The starting design is an antibody Fv, modelled against a PucR C-terminal helix-turn-helix domain-containing protein from a bioreactor metagenome. Its heavy chain (HC) and light chain (LC) sit side by side across the target's helices and an adjoining loop.

Target sequence: MKNPEVLRELEGEFLGPLREYDAKNGTDLISTLRCYLENDASVQLLSSLTGVHRNTINYKIKQIRRILGRELTEEHKLKLLLAFYMQDLLK

Starting design: VH: EVQLQQSGAELVRPGASVKLSCTASGFTFTKYLIHWVKQRPEQGLEWIGRILPKNGNTEYDPSFQGKATITADTSSNTAYLELSSLTSEDTAVYYCTRVDPNFAFVRVYWGQGTSVTVSS VL: DIQMTQSPASLSASVGETVTITCRASGNIDGDLAWYQQKQGKSPQLLVYNADSLADGVPSRFSGSGSGTQYSLKINSLQPEDFGSYYCQHDYDVSVWTFGGGTKLEVK

A model of the two together, with the target as the first chain:
Amino acid sequence: MKNPEVLRELEGEFLGPLREYDAKNGTDLISTLRCYLENDASVQLLSSLTGVHRNTINYKIKQIRRILGRELTEEHKLKLLLAFYMQDLLK
Amino acid sequence: EVQLQQSGAELVRPGASVKLSCTASGFTFTKYLIHWVKQRPEQGLEWIGRILPKNGNTEYDPSFQGKATITADTSSNTAYLELSSLTSEDTAVYYCTRVDPNFAFVRVYWGQGTSVTVSS
Amino acid sequence: DIQMTQSPASLSASVGETVTITCRASGNIDGDLAWYQQKQGKSPQLLVYNADSLADGVPSRFSGSGSGTQYSLKINSLQPEDFGSYYCQHDYDVSVWTFGGGTKLEVK
């Protein structure tokens, strides 16, 4: 199992900033990111499944991009999904 | 029904302080951002700052640092704006607003405004 | 900090005319812009959000447009109740607001 550097990168560059923003502003960007990634990174699919309006989801995804200052690579998306699922198992 | 009820008009002397209130009803006070906006007579809207009542986190426009202090009391569902060292430039109407941080402007609500007059 | 430049500062028009008010952002706000109307002695009222979406109850003679750094509010066939002040505002960051300088729309 690799390796603290990958987890440190994800936390430092992606999850930490979003978590801080959510705490500061009362947003739910971490959970939005997870649902987005779980649904093929598709705003349309996420809207259909949750009943939340696409404009609201689009706004949140824009906020995520602005906070991170970049787009997620496919490698990052996979690693983030695995990190979320590993959190579920840690009970 | 969402309501933001602001305190009554204030007439104050230069150099004094004033504390304005904005009492919320009809929504979960701790979950929403409360913004404060200034409008001088015949002038435009100026953003002062905002608070998240859940944890007291604030942000201010740099021009209001040291002038304005925003607080909230979750037991009374009330946000406050305190203005210090008042001058004639502080004569204005002050609005509070509620914004859902997860819905942008779709669910924005404005209080009725509080007039502050600084008179020597 | 993204600043908003609104123009014109004042505008005279007659009932039935069409007017356009513009806002320029100092950086890309990607459509996160609202327009407000304010009548004398009243709180601002939301007209448009997300650059081009009308708020509930707003007449269809109002329309918003724009992208990137350039945005406009158009009022077709002005009515007597449309005279007042108009402001743009961005919510690029939900925590920080910035208003345009305002446009006073007066009857000619």

Numbering is sequential along each chain. Binder residues carry HC or LC, and unlabelled residues are the target's. HC CDR2 meets Ala23 through Gly26, with HC Glu59 salt-bridged to Lys24, while HC CDR3 reaches Asp28, Tyr59 and Lys60. LC Asp32 pairs with Lys62 and Arg66, and LC CDR3 touches Tyr21, Asn25, Tyr59 and Arg66.

All structures and binding outcomes here are computed, not measured. Each variant is built on, and compared with, the best design so far, called the template.

What is the expected affinity change for HC N55E+P101A with LC S95T?

Prediction: A large decrease, with no reliable pose. In the template, HC Asn55 hydrogen-bonds to the Ala23 backbone, LC Ser95 hydrogen-bonds to Asn25, and HC Pro101 lies beside the target loop. Alanine may loosen HC CDR3, but the edits cannot be separated.

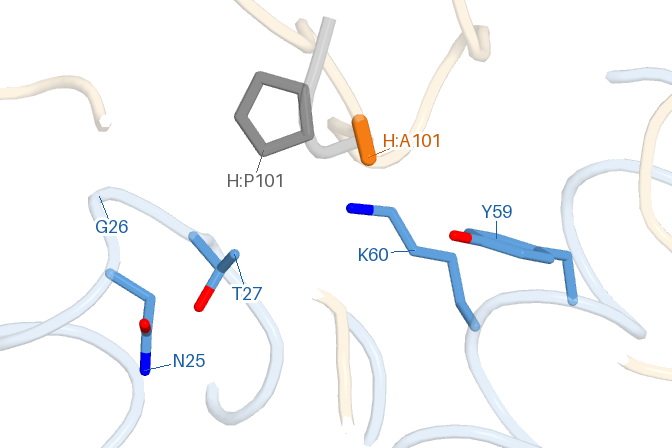
HC P101A near Asn25, Gly26 and Thr27, with the old side chain gray, the new one orange and target residues blue. Here and below, any dashes link polar atoms that lie close in one sampled model; the text goes by what most predictions agree on, which may be fewer bonds.

After HC N102K+F103Y with LC Y92F+S95V, how well does the binder bind?

Prediction: Probably less well. HC Tyr103 picks up packing on Val52, but HC Lys102 gives up hydrogen bonds to the Gly26 and Asp28 backbone. LC Phe92 leaves Arg66, and LC Val95, lacking a hydroxyl, merely rests against Asn25.

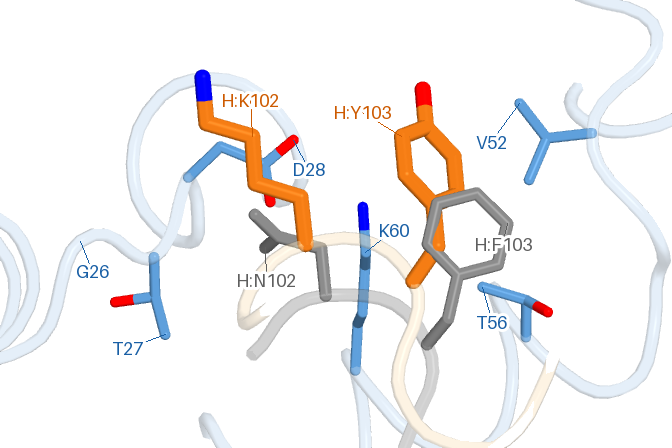
HC N102K+F103Y with Gly26, Asp28, Val52 and Lys60.

Could HC P101Y+A104L with LC S53K+V94I boost binding?

Prediction: No, it likely weakens greatly, and no dependable complex emerges. HC Ala104 lies against Tyr59, and LC Val94 against Tyr21 and Asn25. Every edit adds bulk, so crowding is plausible.

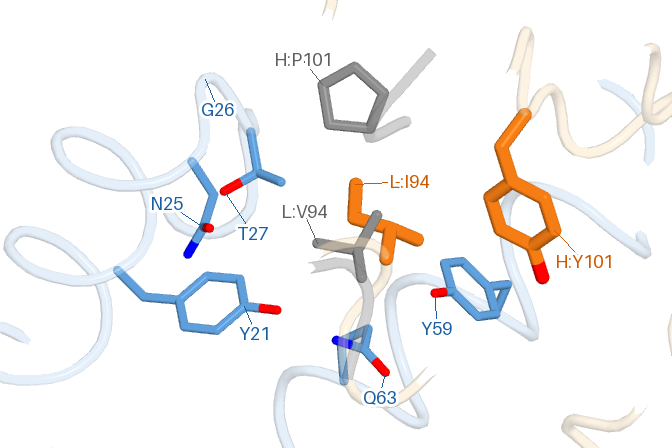
HC P101Y and LC V94I, laid onto the template's pose, near Tyr21, Asn25 and Tyr59.

What affinity change is expected for HC N55M+E59D with LC D30T+Y92W?

Prediction: A decrease. HC Met55 cannot replace asparagine's hydrogen bond to Ala23. The shorter HC Asp59 keeps the Lys24 salt bridge but loses the packing. LC Thr30 retains only its backbone bond to Lys62, and LC Trp92 only its packing on Arg66.

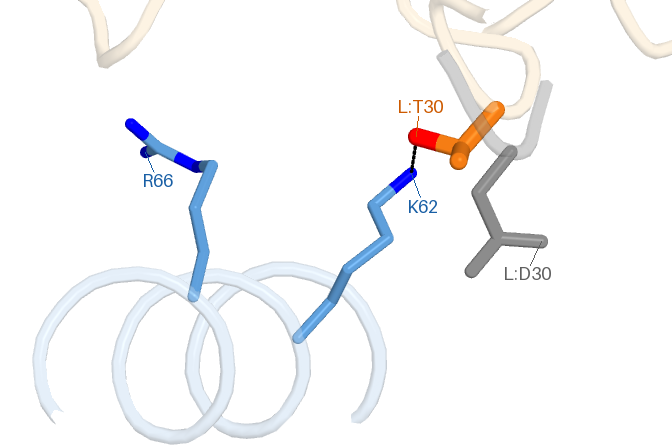
LC D30T beside Lys62 and Arg66.

After HC L33F+L52F with LC D91I+Y92G, how does binding compare?

Prediction: Probably much weaker, without a credible pose. Rigid rings may not fit near Asn25, where the leucines sit. Glycine also removes the side chain that LC Tyr92 lays against Arg66.

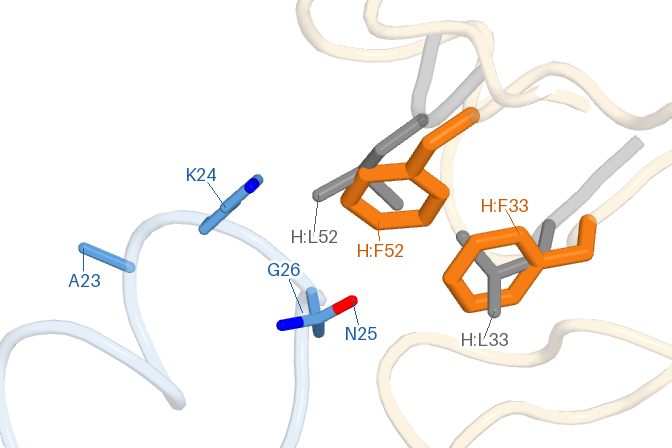
HC L33F+L52F near Lys24, Asn25 and Gly26.

Could LC N50D+D91I+S95R strengthen binding?

Prediction: No, it likely reduces binding. LC Arg95 trades serine's hydrogen bond to Asn25 for packing and brings positive charge near Lys24, which may repel it. LC Ile91 loses its hold on Tyr59, while LC Asp50 still only grazes Asn55.

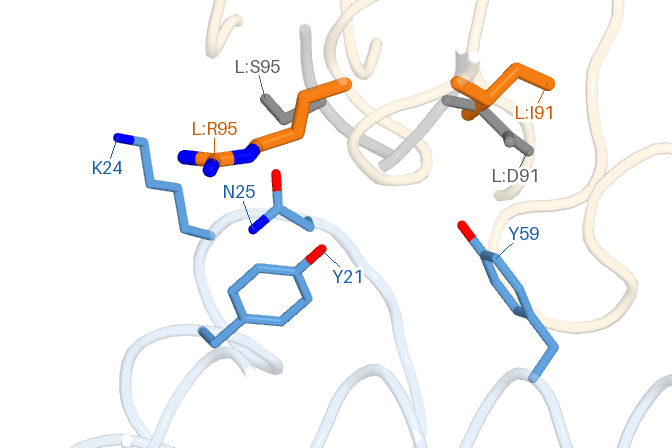
LC D91I+S95R with Tyr21, Lys24, Asn25 and Tyr59.

What is the expected affinity change for HC N57D+F103M+A104P with LC L33V?

Prediction: An increase, making this variant the template. HC Asp57 keeps asparagine's shape and packing while adding a salt bridge to Lys24, a plausible though unisolated source of the gain. HC Pro104 still packs on Tyr59 and may stiffen CDR3. HC Met103 only brushes Thr56, and LC Val33 makes no lasting contact.

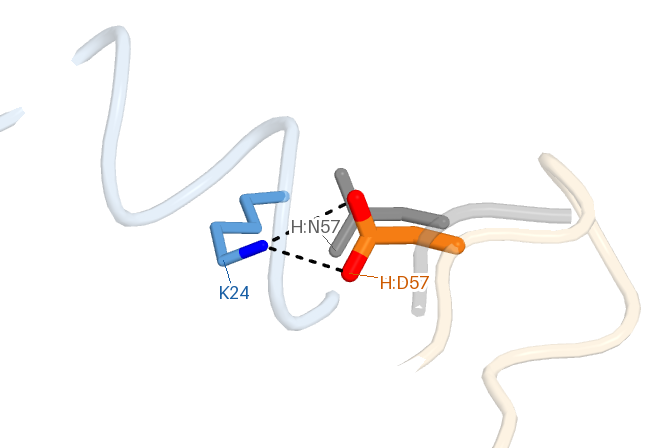
HC N57D beside Lys24.

After HC L33Y+E59Y with LC D93E, how well does the binder bind?

Prediction: Probably less well. HC Tyr33 gains hydrogen bonds to Asn25, but HC Arg50 loses its own, so the gain may be only an exchange. HC Tyr59 abandons the Lys24 salt bridge, and LC Glu93 slips off Tyr21.

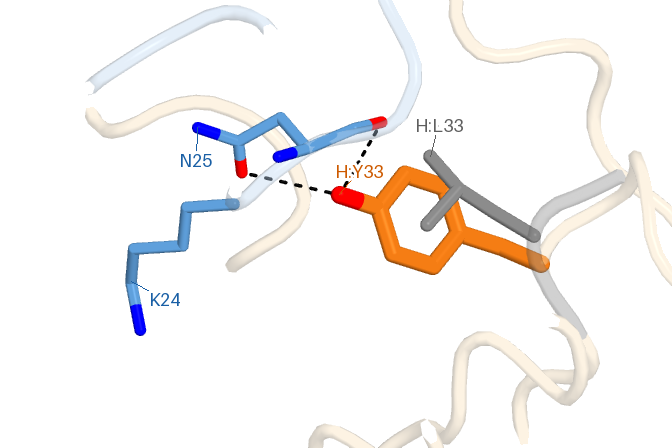
HC L33Y near Lys24 and Asn25.

Could HC L33I+N102V with LC D32T boost binding?

Prediction: No, binding likely stays level, and the template stands. HC Val102 loses the bonds to Gly26 and Asp28 but still packs on Thr27 and Asp28. LC Thr32 exchanges salt bridges with Lys62 and Arg66 for packing on Tyr59. New packing by HC Pro101 and HC Met103 may help offset these losses.

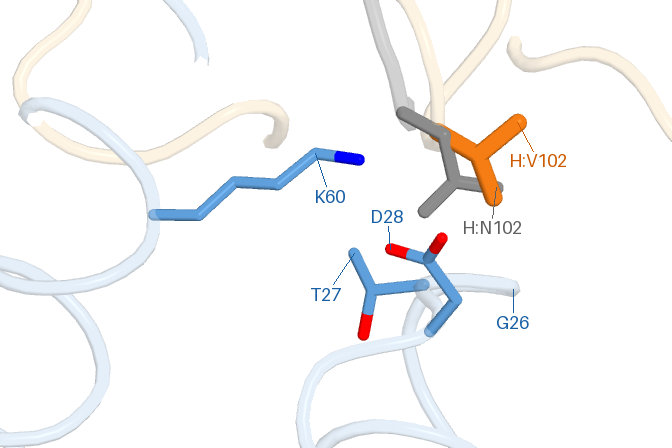
HC N102V with Gly26, Thr27, Asp28 and Lys60.

How is affinity expected to change with HC D57A+P101N+N102Q?

Prediction: A large decrease. HC Ala57 has neither the charge nor the reach to hold Lys24. HC Asn101 bonds to the Asn25 backbone, while HC Gln102 leaves the target loop for Lys60. Without its proline, CDR3 may sit differently.

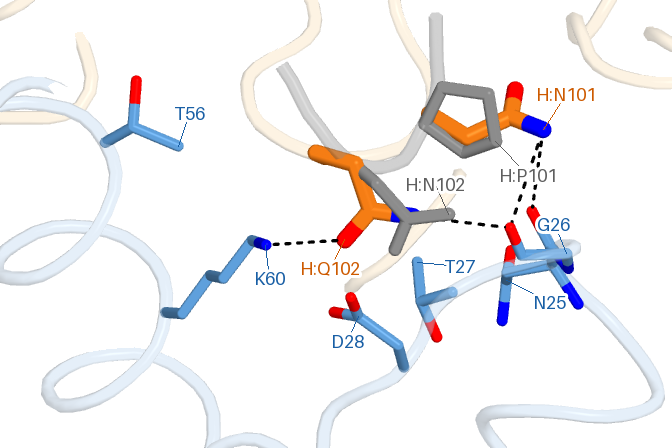
HC P101N+N102Q with Asn25, Gly26, Asp28 and Lys60.

After HC D57E+F105Y with LC G31I+S95I, how does binding compare?

Prediction: Probably much weaker. HC Glu57 keeps the charge yet loses the Lys24 salt bridge, suggesting that length matters too. HC Tyr105 gives up phenylalanine's packing on Tyr59, and LC Ile95 cannot hydrogen-bond to Asn25 as serine does.

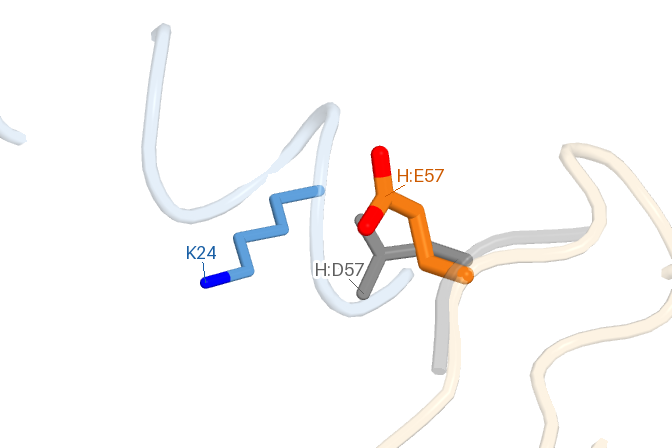
HC D57E beside Lys24.

Could HC D57Y+F105W with LC Y49K strengthen binding?

Prediction: No, it likely stays about the same, so the template is kept. HC Tyr57 still packs on Lys24, but the salt bridges to that lysine vanish, and LC Lys49 leaves Asn55. The broad ring of HC Trp105 spreads over Asn55, Thr56 and Tyr59, perhaps compensating.

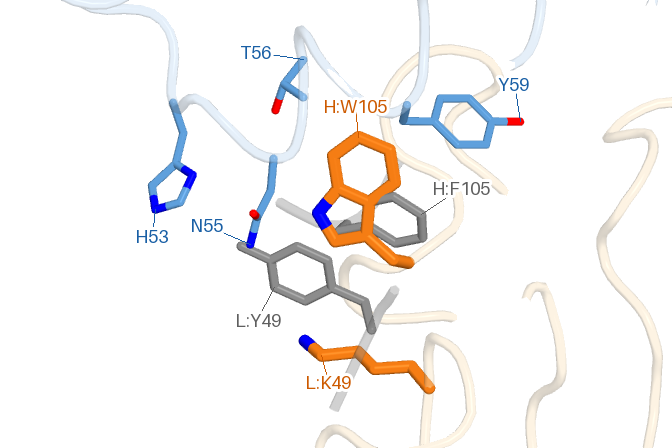
HC F105W and LC Y49K with Asn55, Thr56 and Tyr59.

What is the expected affinity change for HC N102Q with LC D91V+Y92P?

Prediction: An increase, and this variant becomes the template. With HC Pro101 and HC Asp57 present, HC Gln102 stays on the target loop, bonding to the Gly26 backbone and packing on Thr27 and Asp28. LC Val91 drops a hydrogen bond to Tyr59, but the backbone of LC Pro92 engages Gln63 as well as Arg66. Proline may hold LC CDR3 in a suitable shape.

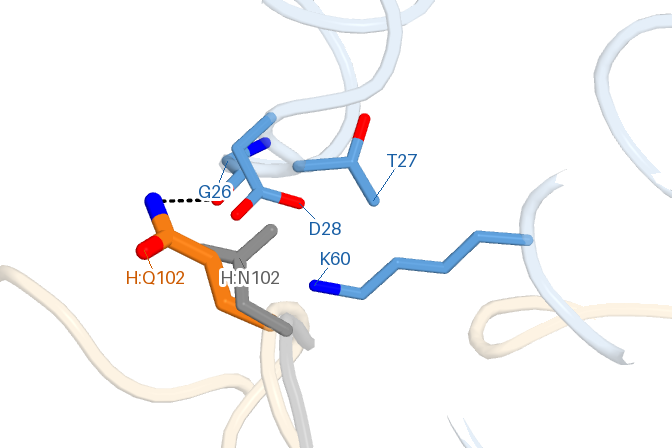
HC N102Q with Gly26, Thr27, Asp28 and Lys60.

After HC F105I with LC N50G+D93T, how well does the binder bind?

Prediction: Probably far less well, and its placement is uncertain. The edits remove the HC Phe105 ring from Tyr59 and the LC Asn50 side chain that bonds to the Asn55 backbone. Either loss could matter, while LC Asp93 has only glancing contacts to lose.

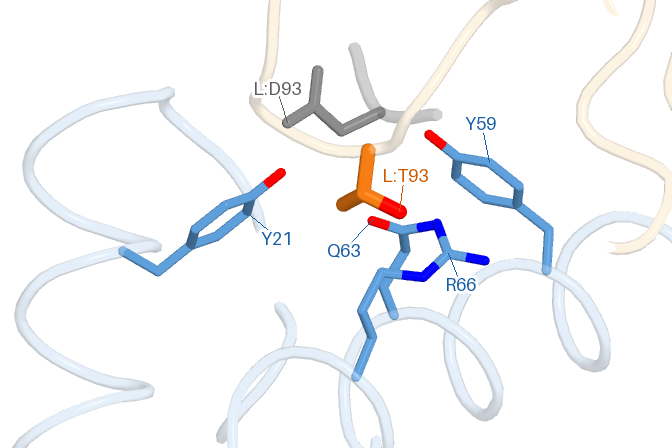
LC D93T, laid onto the template's pose, near Tyr21, Tyr59 and Gln63.

Could HC P101T with LC G31S+Y49S+D93I boost binding?

Prediction: No, it likely falls sharply, with no trustworthy pose. HC Pro101 packs on Gly26 and Thr27, and the framework residue LC Tyr49 on Asn55. Small polar replacements may not fill those spaces.

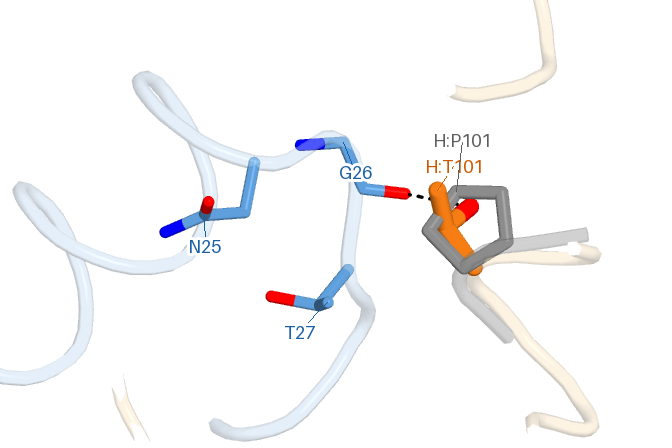
HC P101T near Asn25, Gly26 and Thr27.

What affinity change is expected for HC D57S+Q102G+R107G with LC P92F?

Prediction: A decrease. HC Ser57 swaps the Lys24 salt bridge for a bond to its backbone. HC Gly102 keeps its backbone bond to Lys60 but has no side chain for the target loop. LC Phe92 loses the backbone bonds to Gln63 and Arg66.

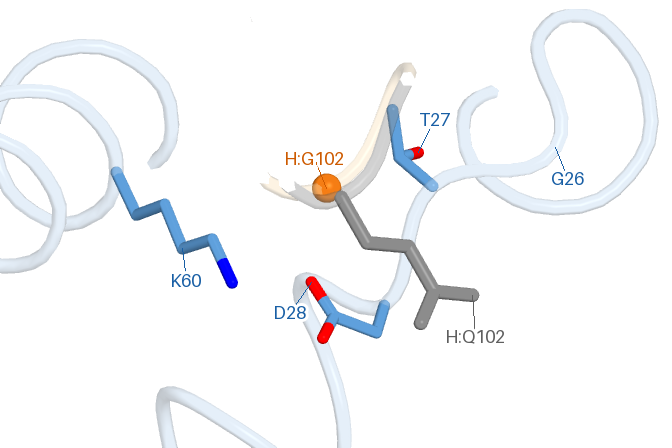
HC Q102G with Gly26, Thr27, Asp28 and Lys60.

After HC T58I with LC Y49L+S95Y, how does binding compare?

Prediction: Probably much weaker, with no convincing complex. Tyrosine may be too large for the spot where LC Ser95 bonds to Asn25, though the change to LC Tyr49 beside Asn55 could also contribute.

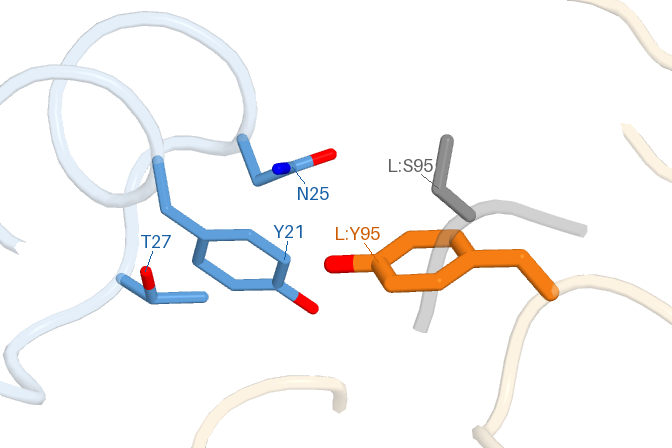
LC S95Y near Tyr21, Asn25 and Thr27.

The best design overall carries HC N57D+N102Q+F103M+A104P and LC L33V+D91V+Y92P. It has a confidently modelled interface and is predicted to bind far better than the start.

Final design: VH: EVQLQQSGAELVRPGASVKLSCTASGFTFTKYLIHWVKQRPEQGLEWIGRILPKNGDTEYDPSFQGKATITADTSSNTAYLELSSLTSEDTAVYYCTRVDPQMPFVRVYWGQGTSVTVSS VL: DIQMTQSPASLSASVGETVTITCRASGNIDGDVAWYQQKQGKSPQLLVYNADSLADGVPSRFSGSGSGTQYSLKINSLQPEDFGSYYCQHVPDVSVWTFGGGTKLEVK

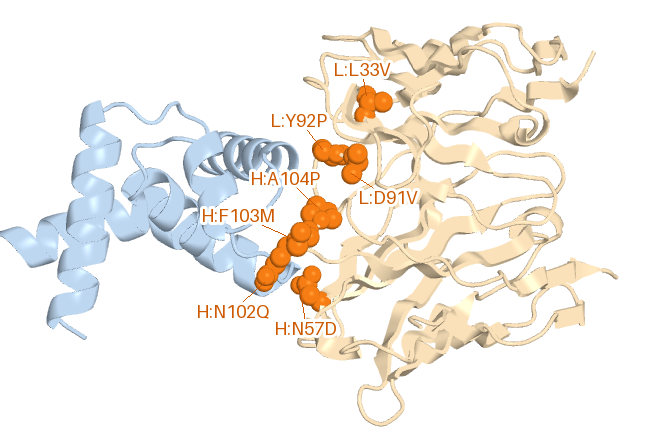
The final complex, with the target pale blue, the binder pale orange and side chains that differ from the start as orange spheres.

What does this target want from a binder? Since edits come in groups, individual preferences are inferences. The predictions favor acidic side chains of suitable length around Lys24, namely HC Asp57 and HC Glu59. They favor small or polar partners nearby: HC Asn55 for Ala23, and LC Ser95 alongside HC Arg50 for Asn25. The Gly26 to Asp28 loop suits HC Pro101 followed by a neutral amide at HC 102, although valine there appears tolerable.

Across the helical face, the predictions favor HC Pro104 and phenylalanine, or possibly tryptophan, at HC 105 against Tyr59. LC Pro92 presents its backbone to Gln63 and Arg66. LC Asp32 complements Lys62 and Arg66, though its charge seems replaceable.

The main things to avoid are replacing HC Pro101 and enlarging LC Ser95, since every variant doing either is predicted to bind less well. Extra positive charge near Lys24 also looks unhelpful, as does stripping its acidic partners without adding packing elsewhere.